Client: The target is the multifunctional methyltransferase subunit TRM112-like protein.

Target sequence: MRLLTHNVLRSPMKGVVEGYPLRIEATDVQMVESEVKEEFVKHMATTLDWGALCKAAAEVGMPEGSLPPALTPELLEDSSFLEALHRVLMDMHVVEGTLVCPETGRRFPIAEGVPNLMCTEDEVR

Starting minibinder: DYYGDLLIELKNALEIFIKSDNKKALKKFLKKLKKNVKVLAKFYDEFSDEEKEIFEEIIELAK

Here is the predicted structure of the unmutated complex.
């Protein structure tokens, strides 16, 4: 699971109002390098809940201060920042772990990089 | 493929929300997804043929 994807995920469970952001309990995080596409990252940055991204980055073990506390117009023109943001959004993968609803504590598995938002309680057999 | 795994992740999430009983969660998810789709559309010419197919499926499902 990429952190860009995590930023759009929420709990789909019936009766949940927000369910956002999902908490990450990662057990296997991998950095898989890709070509830095600064224009793509610059435009995608405008779609993010920045607070949710910063929290997710900390939860997956990124050092404190890896991301600024707020996104500013000046940062979107800084190539070093866009490169760092690309690594966080696109290159960091949660391969194994759990997503946890902040509202209910409902747990969703991440296995082989794939979050499964449907399966845990209904599939306990 | 740079976009392919991201597009697959977004499509998989969309399918889950469409099947869910939580229409409010679907509406909130679609609001954020459509922002992502607007950005992705600007880079459509960079997609492989397979990535274009996945992106077009996302657009169809998000109607």

Consultant: Every structure and outcome here is a computational prediction, not a measurement.

Client: What does Y3A+K28F do to the binder?

Consultant: It ranks lower than the start. A3 gives up the tyrosine's contacts with target K37 and F40. F28 lies against target R10 and Y20, but loses the lysine's salt bridge to E18 and hydrogen bond to the V17 backbone. Either substitution could be responsible.

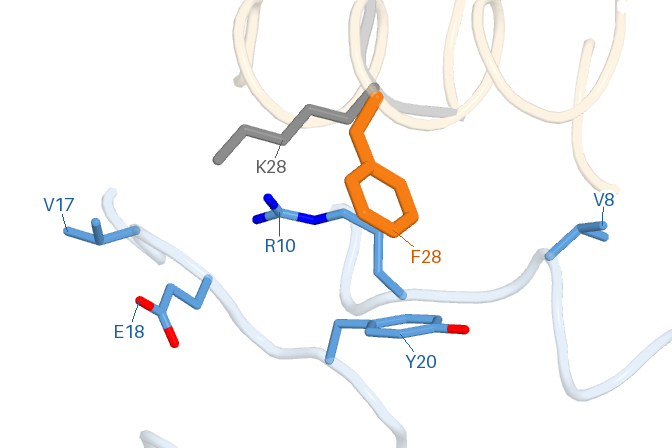
K28F, with the old side chain gray, the new one orange, and target residues including R10, V17, E18 and Y20 blue. The close-ups each come from a single predicted structure, whose polar contacts are dashed; only those that persist from model to model count as bonds in the text.

Client: What about Y2E+A25Q+K28D+K32L?

Consultant: This ranks lower too. Q25 gains hydrogen bonds around target R10, D28 pairs with that arginine's charge, and L32 keeps target V8 and Y20. However, E2 largely abandons the tyrosine's site among target S34, K37, F40, H86 and M90, which may outweigh those gains.

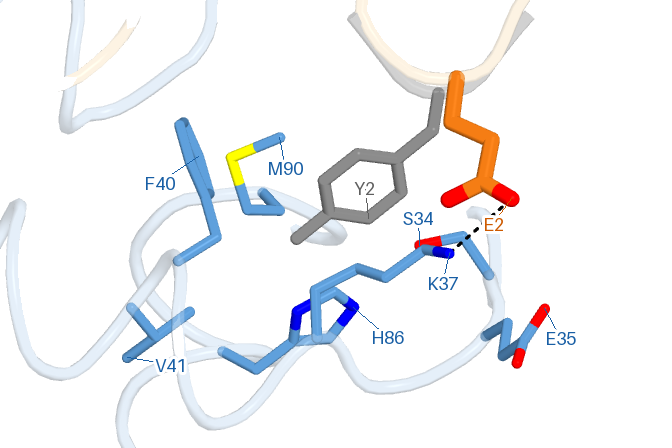
Y2E among target S34, K37, F40, H86 and M90.

Client: And E9L+N22F?

Consultant: It ranks about level, so the start remains the running best. L9 trades polar bonds to target R2 and T5 for packing against T5 and P115. F22 loses hydrogen bonds to the target backbone at M13 and V16, resting against K14 and G15. New packing may offset the lost bonds.

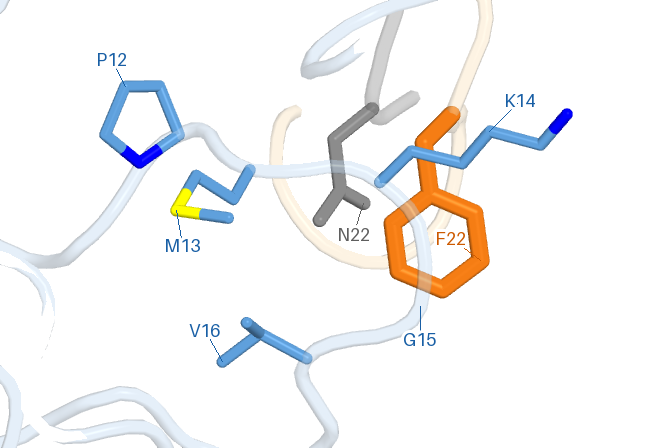
N22F beside target M13, K14, G15 and V16.

Client: How does L6I+E46A fare?

Consultant: The ranking hardly moves, and neither substitution is kept. I6 preserves the hydrophobic contacts with target L4 and M90 and adds R2. A46 loses the salt bridge to target K37, suggesting that this pairing is dispensable here.

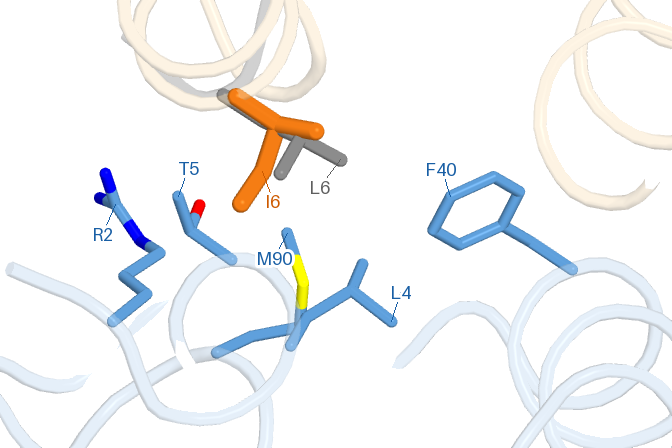
L6I near target R2, L4 and M90.

Client: What happens with F17Y+K28D+K32R+N36A?

Consultant: This candidate ranks higher and becomes the running best. Y17 keeps a ring against target P12, reaches L117 and adds a hydrogen bond to the R10 backbone. D28 replaces a positive charge beside target R10 with a negative one, forming a salt bridge. R32 retains target V8 and Y20, while A36 stays against target M44 but loses the bond to T47. A better match around R10 is a plausible reason, though no substitution is isolated, and K28D also appears in an earlier, lower-ranking candidate.

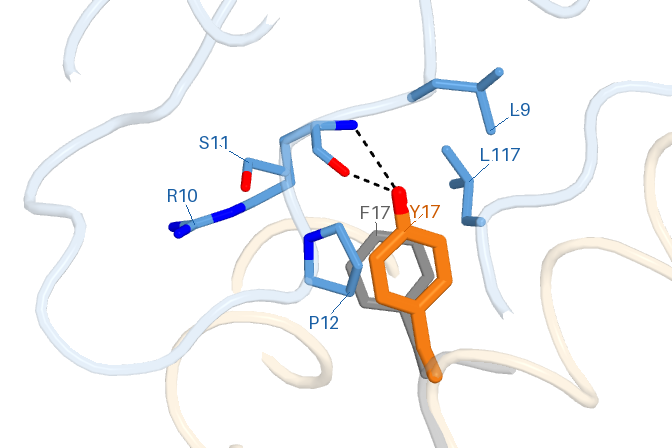
F17Y with target R10, P12 and L117.

Client: With those four carried forward, what does L40H+F43M do?

Consultant: It ranks far lower. H40 still meets target F40 and adds M44, but brings a polar ring into hydrophobic surroundings. M43 keeps target F40 and loses E39. My inference is that this patch prefers the nonpolar leucine and the broad phenylalanine ring.

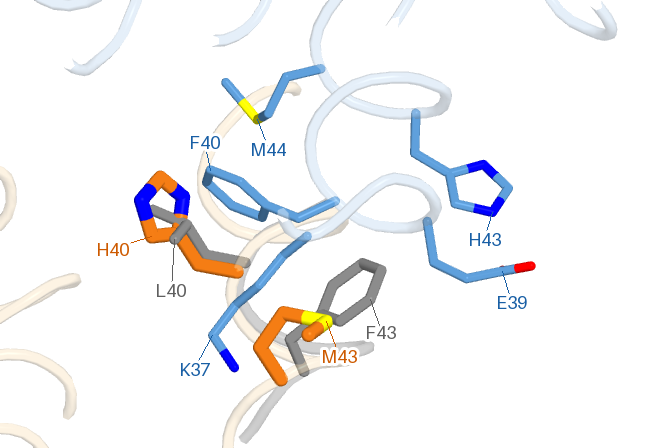
L40H+F43M facing target E39, F40, H43 and M44.

Client: How about L6H+Y17K+K24L+R32Q?

Consultant: That also ranks far lower. H6 hydrogen-bonds to target T5 but leaves M90. K17 bonds to the target's S11 backbone while losing R10 and L117, and L24 lets go of target V17. Q32 adds bonds to target N7 and R10, yet the new polar contacts apparently cannot replace the lost packing.

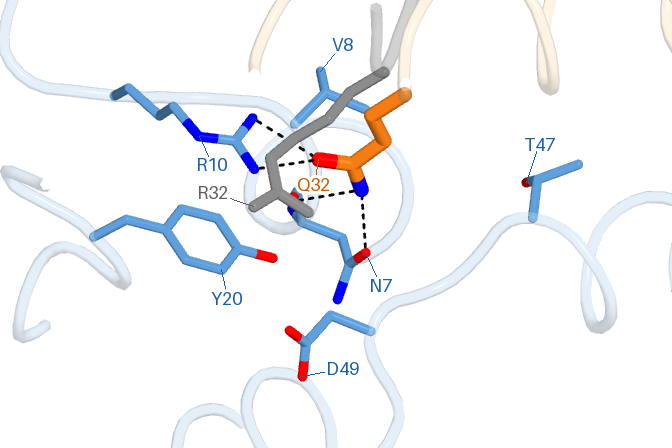
R32Q near target N7, V8, R10 and Y20.

Client: Where does Y2W+E46Q land?

Consultant: About even with the running best, which stays. W2 covers much of the tyrosine's site, including target F40, H86 and M90, and hydrogen-bonds to the E35 backbone instead of H86. Another large aromatic seems acceptable there. Q46 drops the salt bridge to target K37, again without evident cost.

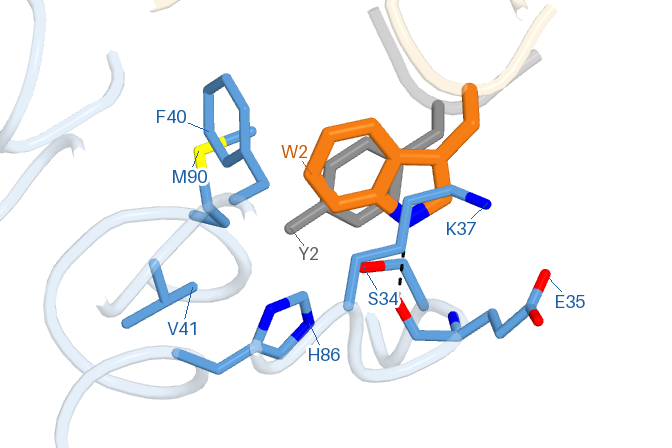
Y2W among target E35, K37, F40, H86 and M90.

Client: And E9D+V39T?

Consultant: The pair ranks lower. D9 keeps the charge but seems too short to maintain glutamate's bonds to target R2 and T5. T39 retains target H43 and M44, but loses F40 and puts a hydroxyl in a largely nonpolar spot. Either could matter.

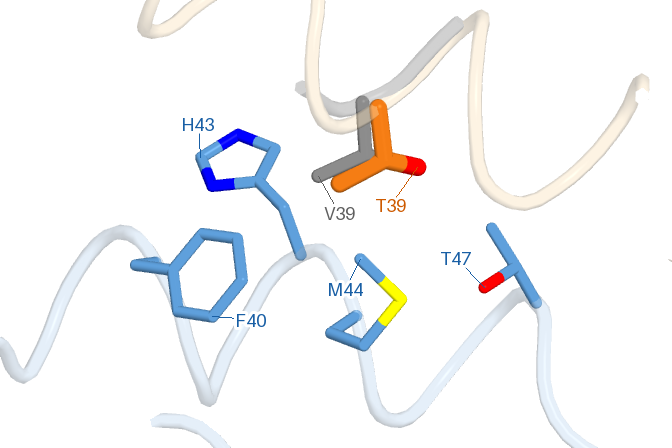
V39T beside target F40, H43 and M44.

Client: What comes of L6Y+L10H+K24A+A25Y?

Consultant: It ranks far lower. Y6 exchanges target R2 and M90 for M44, and H10 sets a polar ring against target V8. A24 loses target V17, while Y25 gains S11, V16 and a bond to the G19 backbone. Extra bulk and polarity near the target's hydrophobic L4 and V8 may be the trouble.

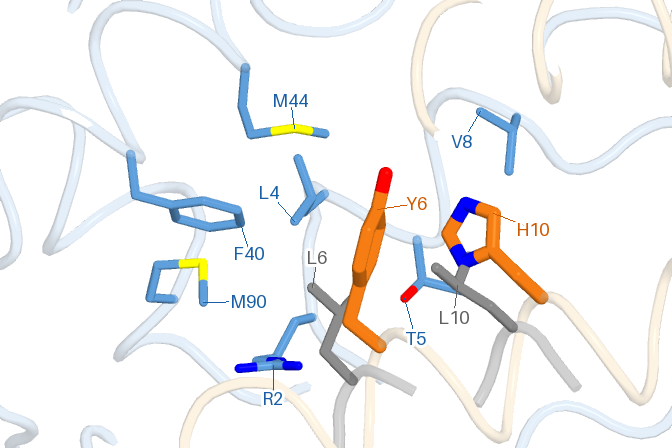
L6Y+L10H with target L4, V8, M44 and M90.

Client: What about L6E+L10P?

Consultant: This one ranks lower. E6 forms a salt bridge with target R2 but loses L4, placing a charge beside F40 and M90. P10 makes no lasting contact, and proline probably strains the binder's first helix.

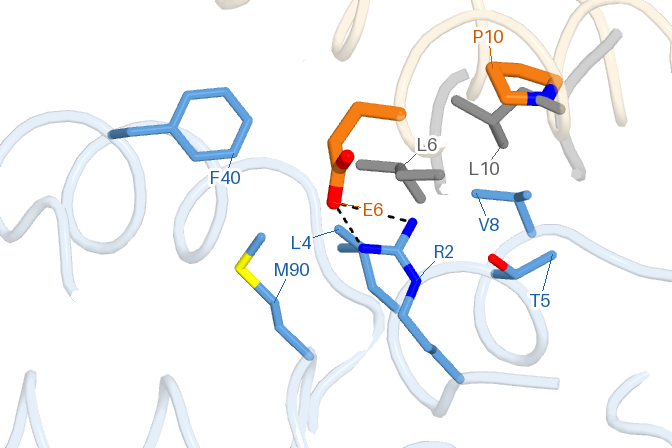
L6E+L10P near target R2, L4, V8, F40 and M90.

Client: How does D5T+A36E compare?

Consultant: It ranks lower than the running best. T5 gains a hydrogen bond to target R2, which the aspartate only grazes. E36 meets target M44 just as alanine does, so those contacts alone don't explain the drop. A carboxylate beside methionine may be unfavorable.

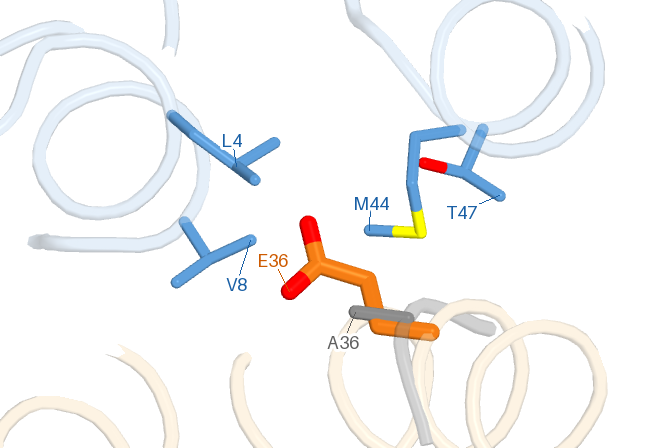
A36E beside target L4, V8, M44 and T47.

Client: And L6M+E9D+Y17F+R32W?

Consultant: Together they rank lower. M6 swaps target R2 and M90 for F40, and D9 keeps target T5 but loses R2. Lacking the hydroxyl, F17 loses the bond to the target's R10 backbone, as well as contact with L117. W32 trades target Y20 for hydrogen bonds to T47, apparently too little compensation.

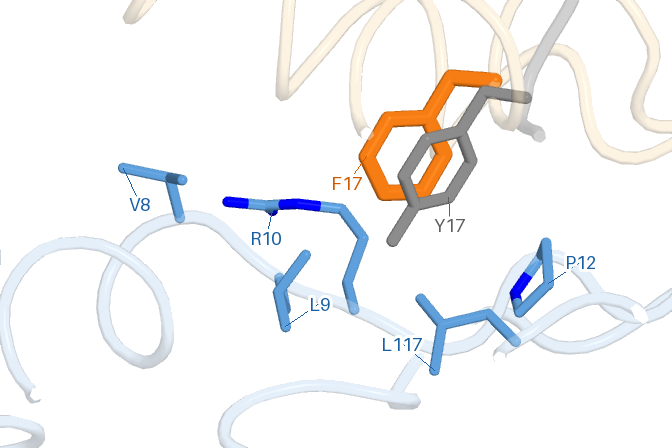
Y17F with target R10, P12 and L117.

Client: What does Y3F+A36Y+V39W+F43H give?

Consultant: A candidate that ranks lower. F3 keeps the tyrosine's contacts. Y36 and W39 both reach target T47 and bond to the backbone at L4 and H43, respectively, but W39 leaves target F40 and binder H43 loses target E39. The larger rings may disturb the fit, or replacing binder F43 may be costly.

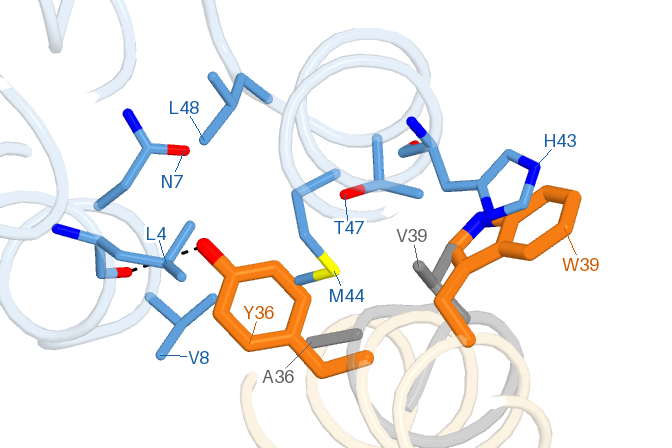
A36Y+V39W against target L4, V8, H43, M44 and T47.

Client: How does Y2L+K19R+D28N+L40I do?

Consultant: It ranks far lower. L2 retains only target K37 and M90 from the aromatic site, and neutral N28 cannot form the salt bridge to target R10. Those losses seem likelier causes than R19, which still just brushes target M118, or I40, which keeps target F40 and adds M44.

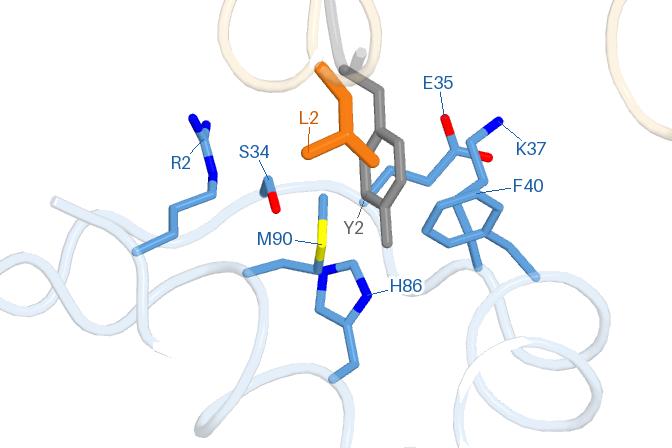
Y2L among target K37, F40, H86 and M90.

Client: What about L6I+E9P?

Consultant: That ranks lower. I6 holds target L4 and M90, as in the earlier neutral candidate. P9 touches target T5 but loses the polar bonds to it and R2. Since L9 loses those too without a net drop, I suspect proline's distortion of the helix.

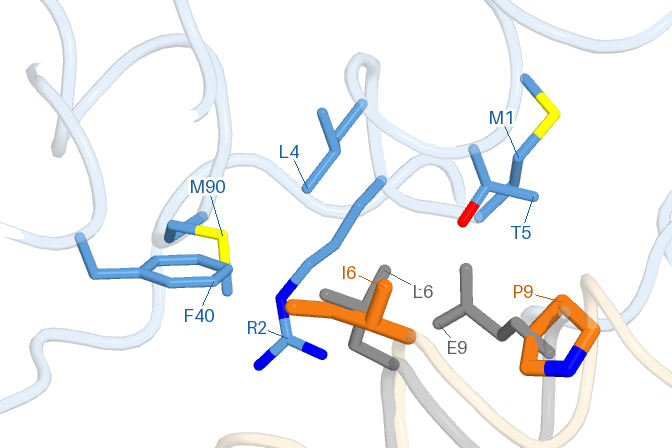
L6I+E9P near target R2, L4, T5 and M90.

Client: And D5G+I16Q?

Consultant: It ranks higher and becomes the running best. Where isoleucine rests against target L117 and M118, Q16 hydrogen-bonds to the backbone of P115 and L117. An amide suits a loop with available backbone groups. G5, like the aspartate, only skims target R2, so Q16 looks the likelier contributor, though the two aren't separated.

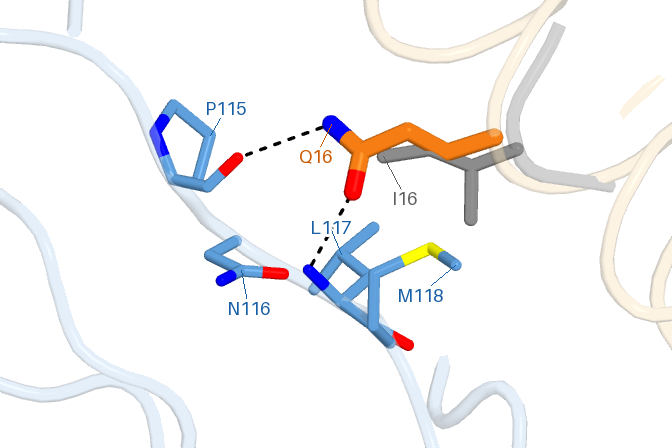
I16Q beside target P115, N116, L117 and M118.

Client: Building on that, what does Q16M+A25N+L33K+E46H do?

Consultant: It ranks far lower. M16 replaces the backbone bonds with packing along target N116 to M118. N25 bonds to the target's S11 backbone but leaves R10 and P12, and binder D28 loses its salt bridge. Neither K33 nor H46 holds a target contact, and a lysine replacing leucine might also unsettle the binder's fold.

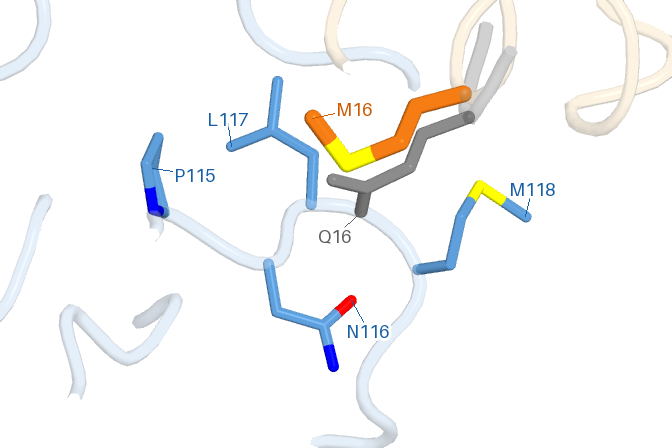
Q16M alongside target P115, N116, L117 and M118.

Client: How about Y2M+Y3F+N12G+L40Y?

Consultant: This candidate ranks lower. M2 loses target F40 and the hydrogen bond to H86, while F3 loses target K37. Y40 adds target M44 as binder A36 loses it. G12 gives up only a faint touch on target V114, but may loosen the helix. The missing ring at binder position 2 fits the earlier pattern.

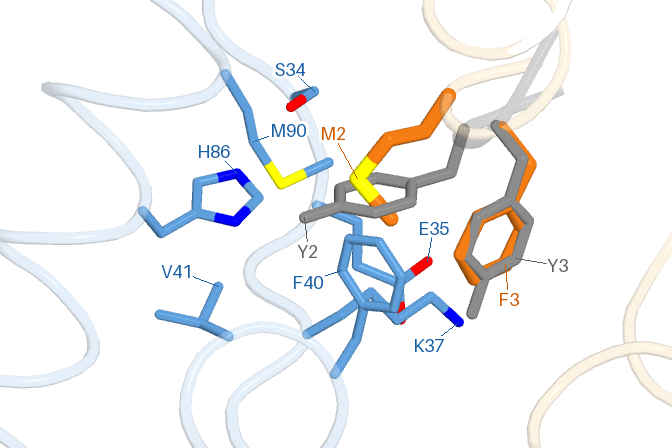
Y2M+Y3F with target S34, K37, F40, H86 and M90.

Client: Which design is best overall?

Consultant: The one carrying D5G+I16Q+F17Y+K28D+K32R+N36A. It ranks far higher than the start, and its interface is predicted with confidence.

Final sequence: DYYGGLLIELKNALEQYIKSDNKKALKDFLKRLKKAVKVLAKFYDEFSDEEKEIFEEIIELAK

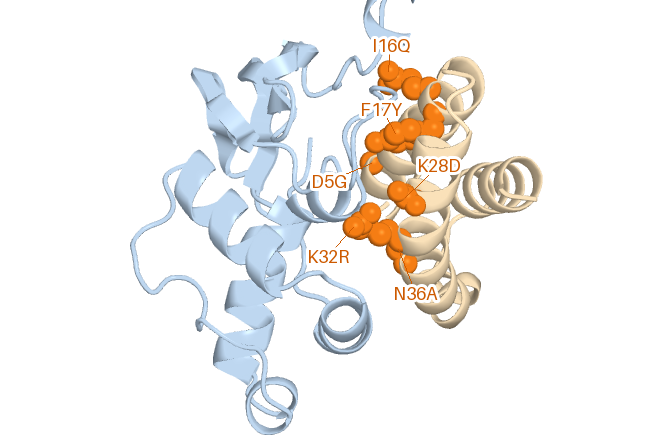
The final complex, with the target pale blue, the binder pale orange and side chains that differ from the start as orange spheres.

Client: So what does this target want from a binder?

Consultant: The predictions favor a large aromatic at binder position 2, against target F40, H86 and M90, and leucine or isoleucine at 6, against target L4 and M90. Along the target helix bearing F40 and M44, they favor the binder's small A36 and nonpolar V39, L40 and F43.

Around that hydrophobic center, they favor well-placed polar groups: glutamine at 16 for the target's P115 and L117 backbone, tyrosine at 17 for its R10 backbone, and aspartate at 28 for that arginine's charge. Glutamate at 9 suits target R2 and T5, though leucine appears tolerated, and the salt bridge from binder E46 looks optional.

Because the substitutions come in groups, these preferences are inferences. The predictions argue against removing the ring at 2, shortening 9 to aspartate, putting proline in the first helix, or placing polar or much bulkier side chains at 6, 36, 39 and 40, even when they add contacts.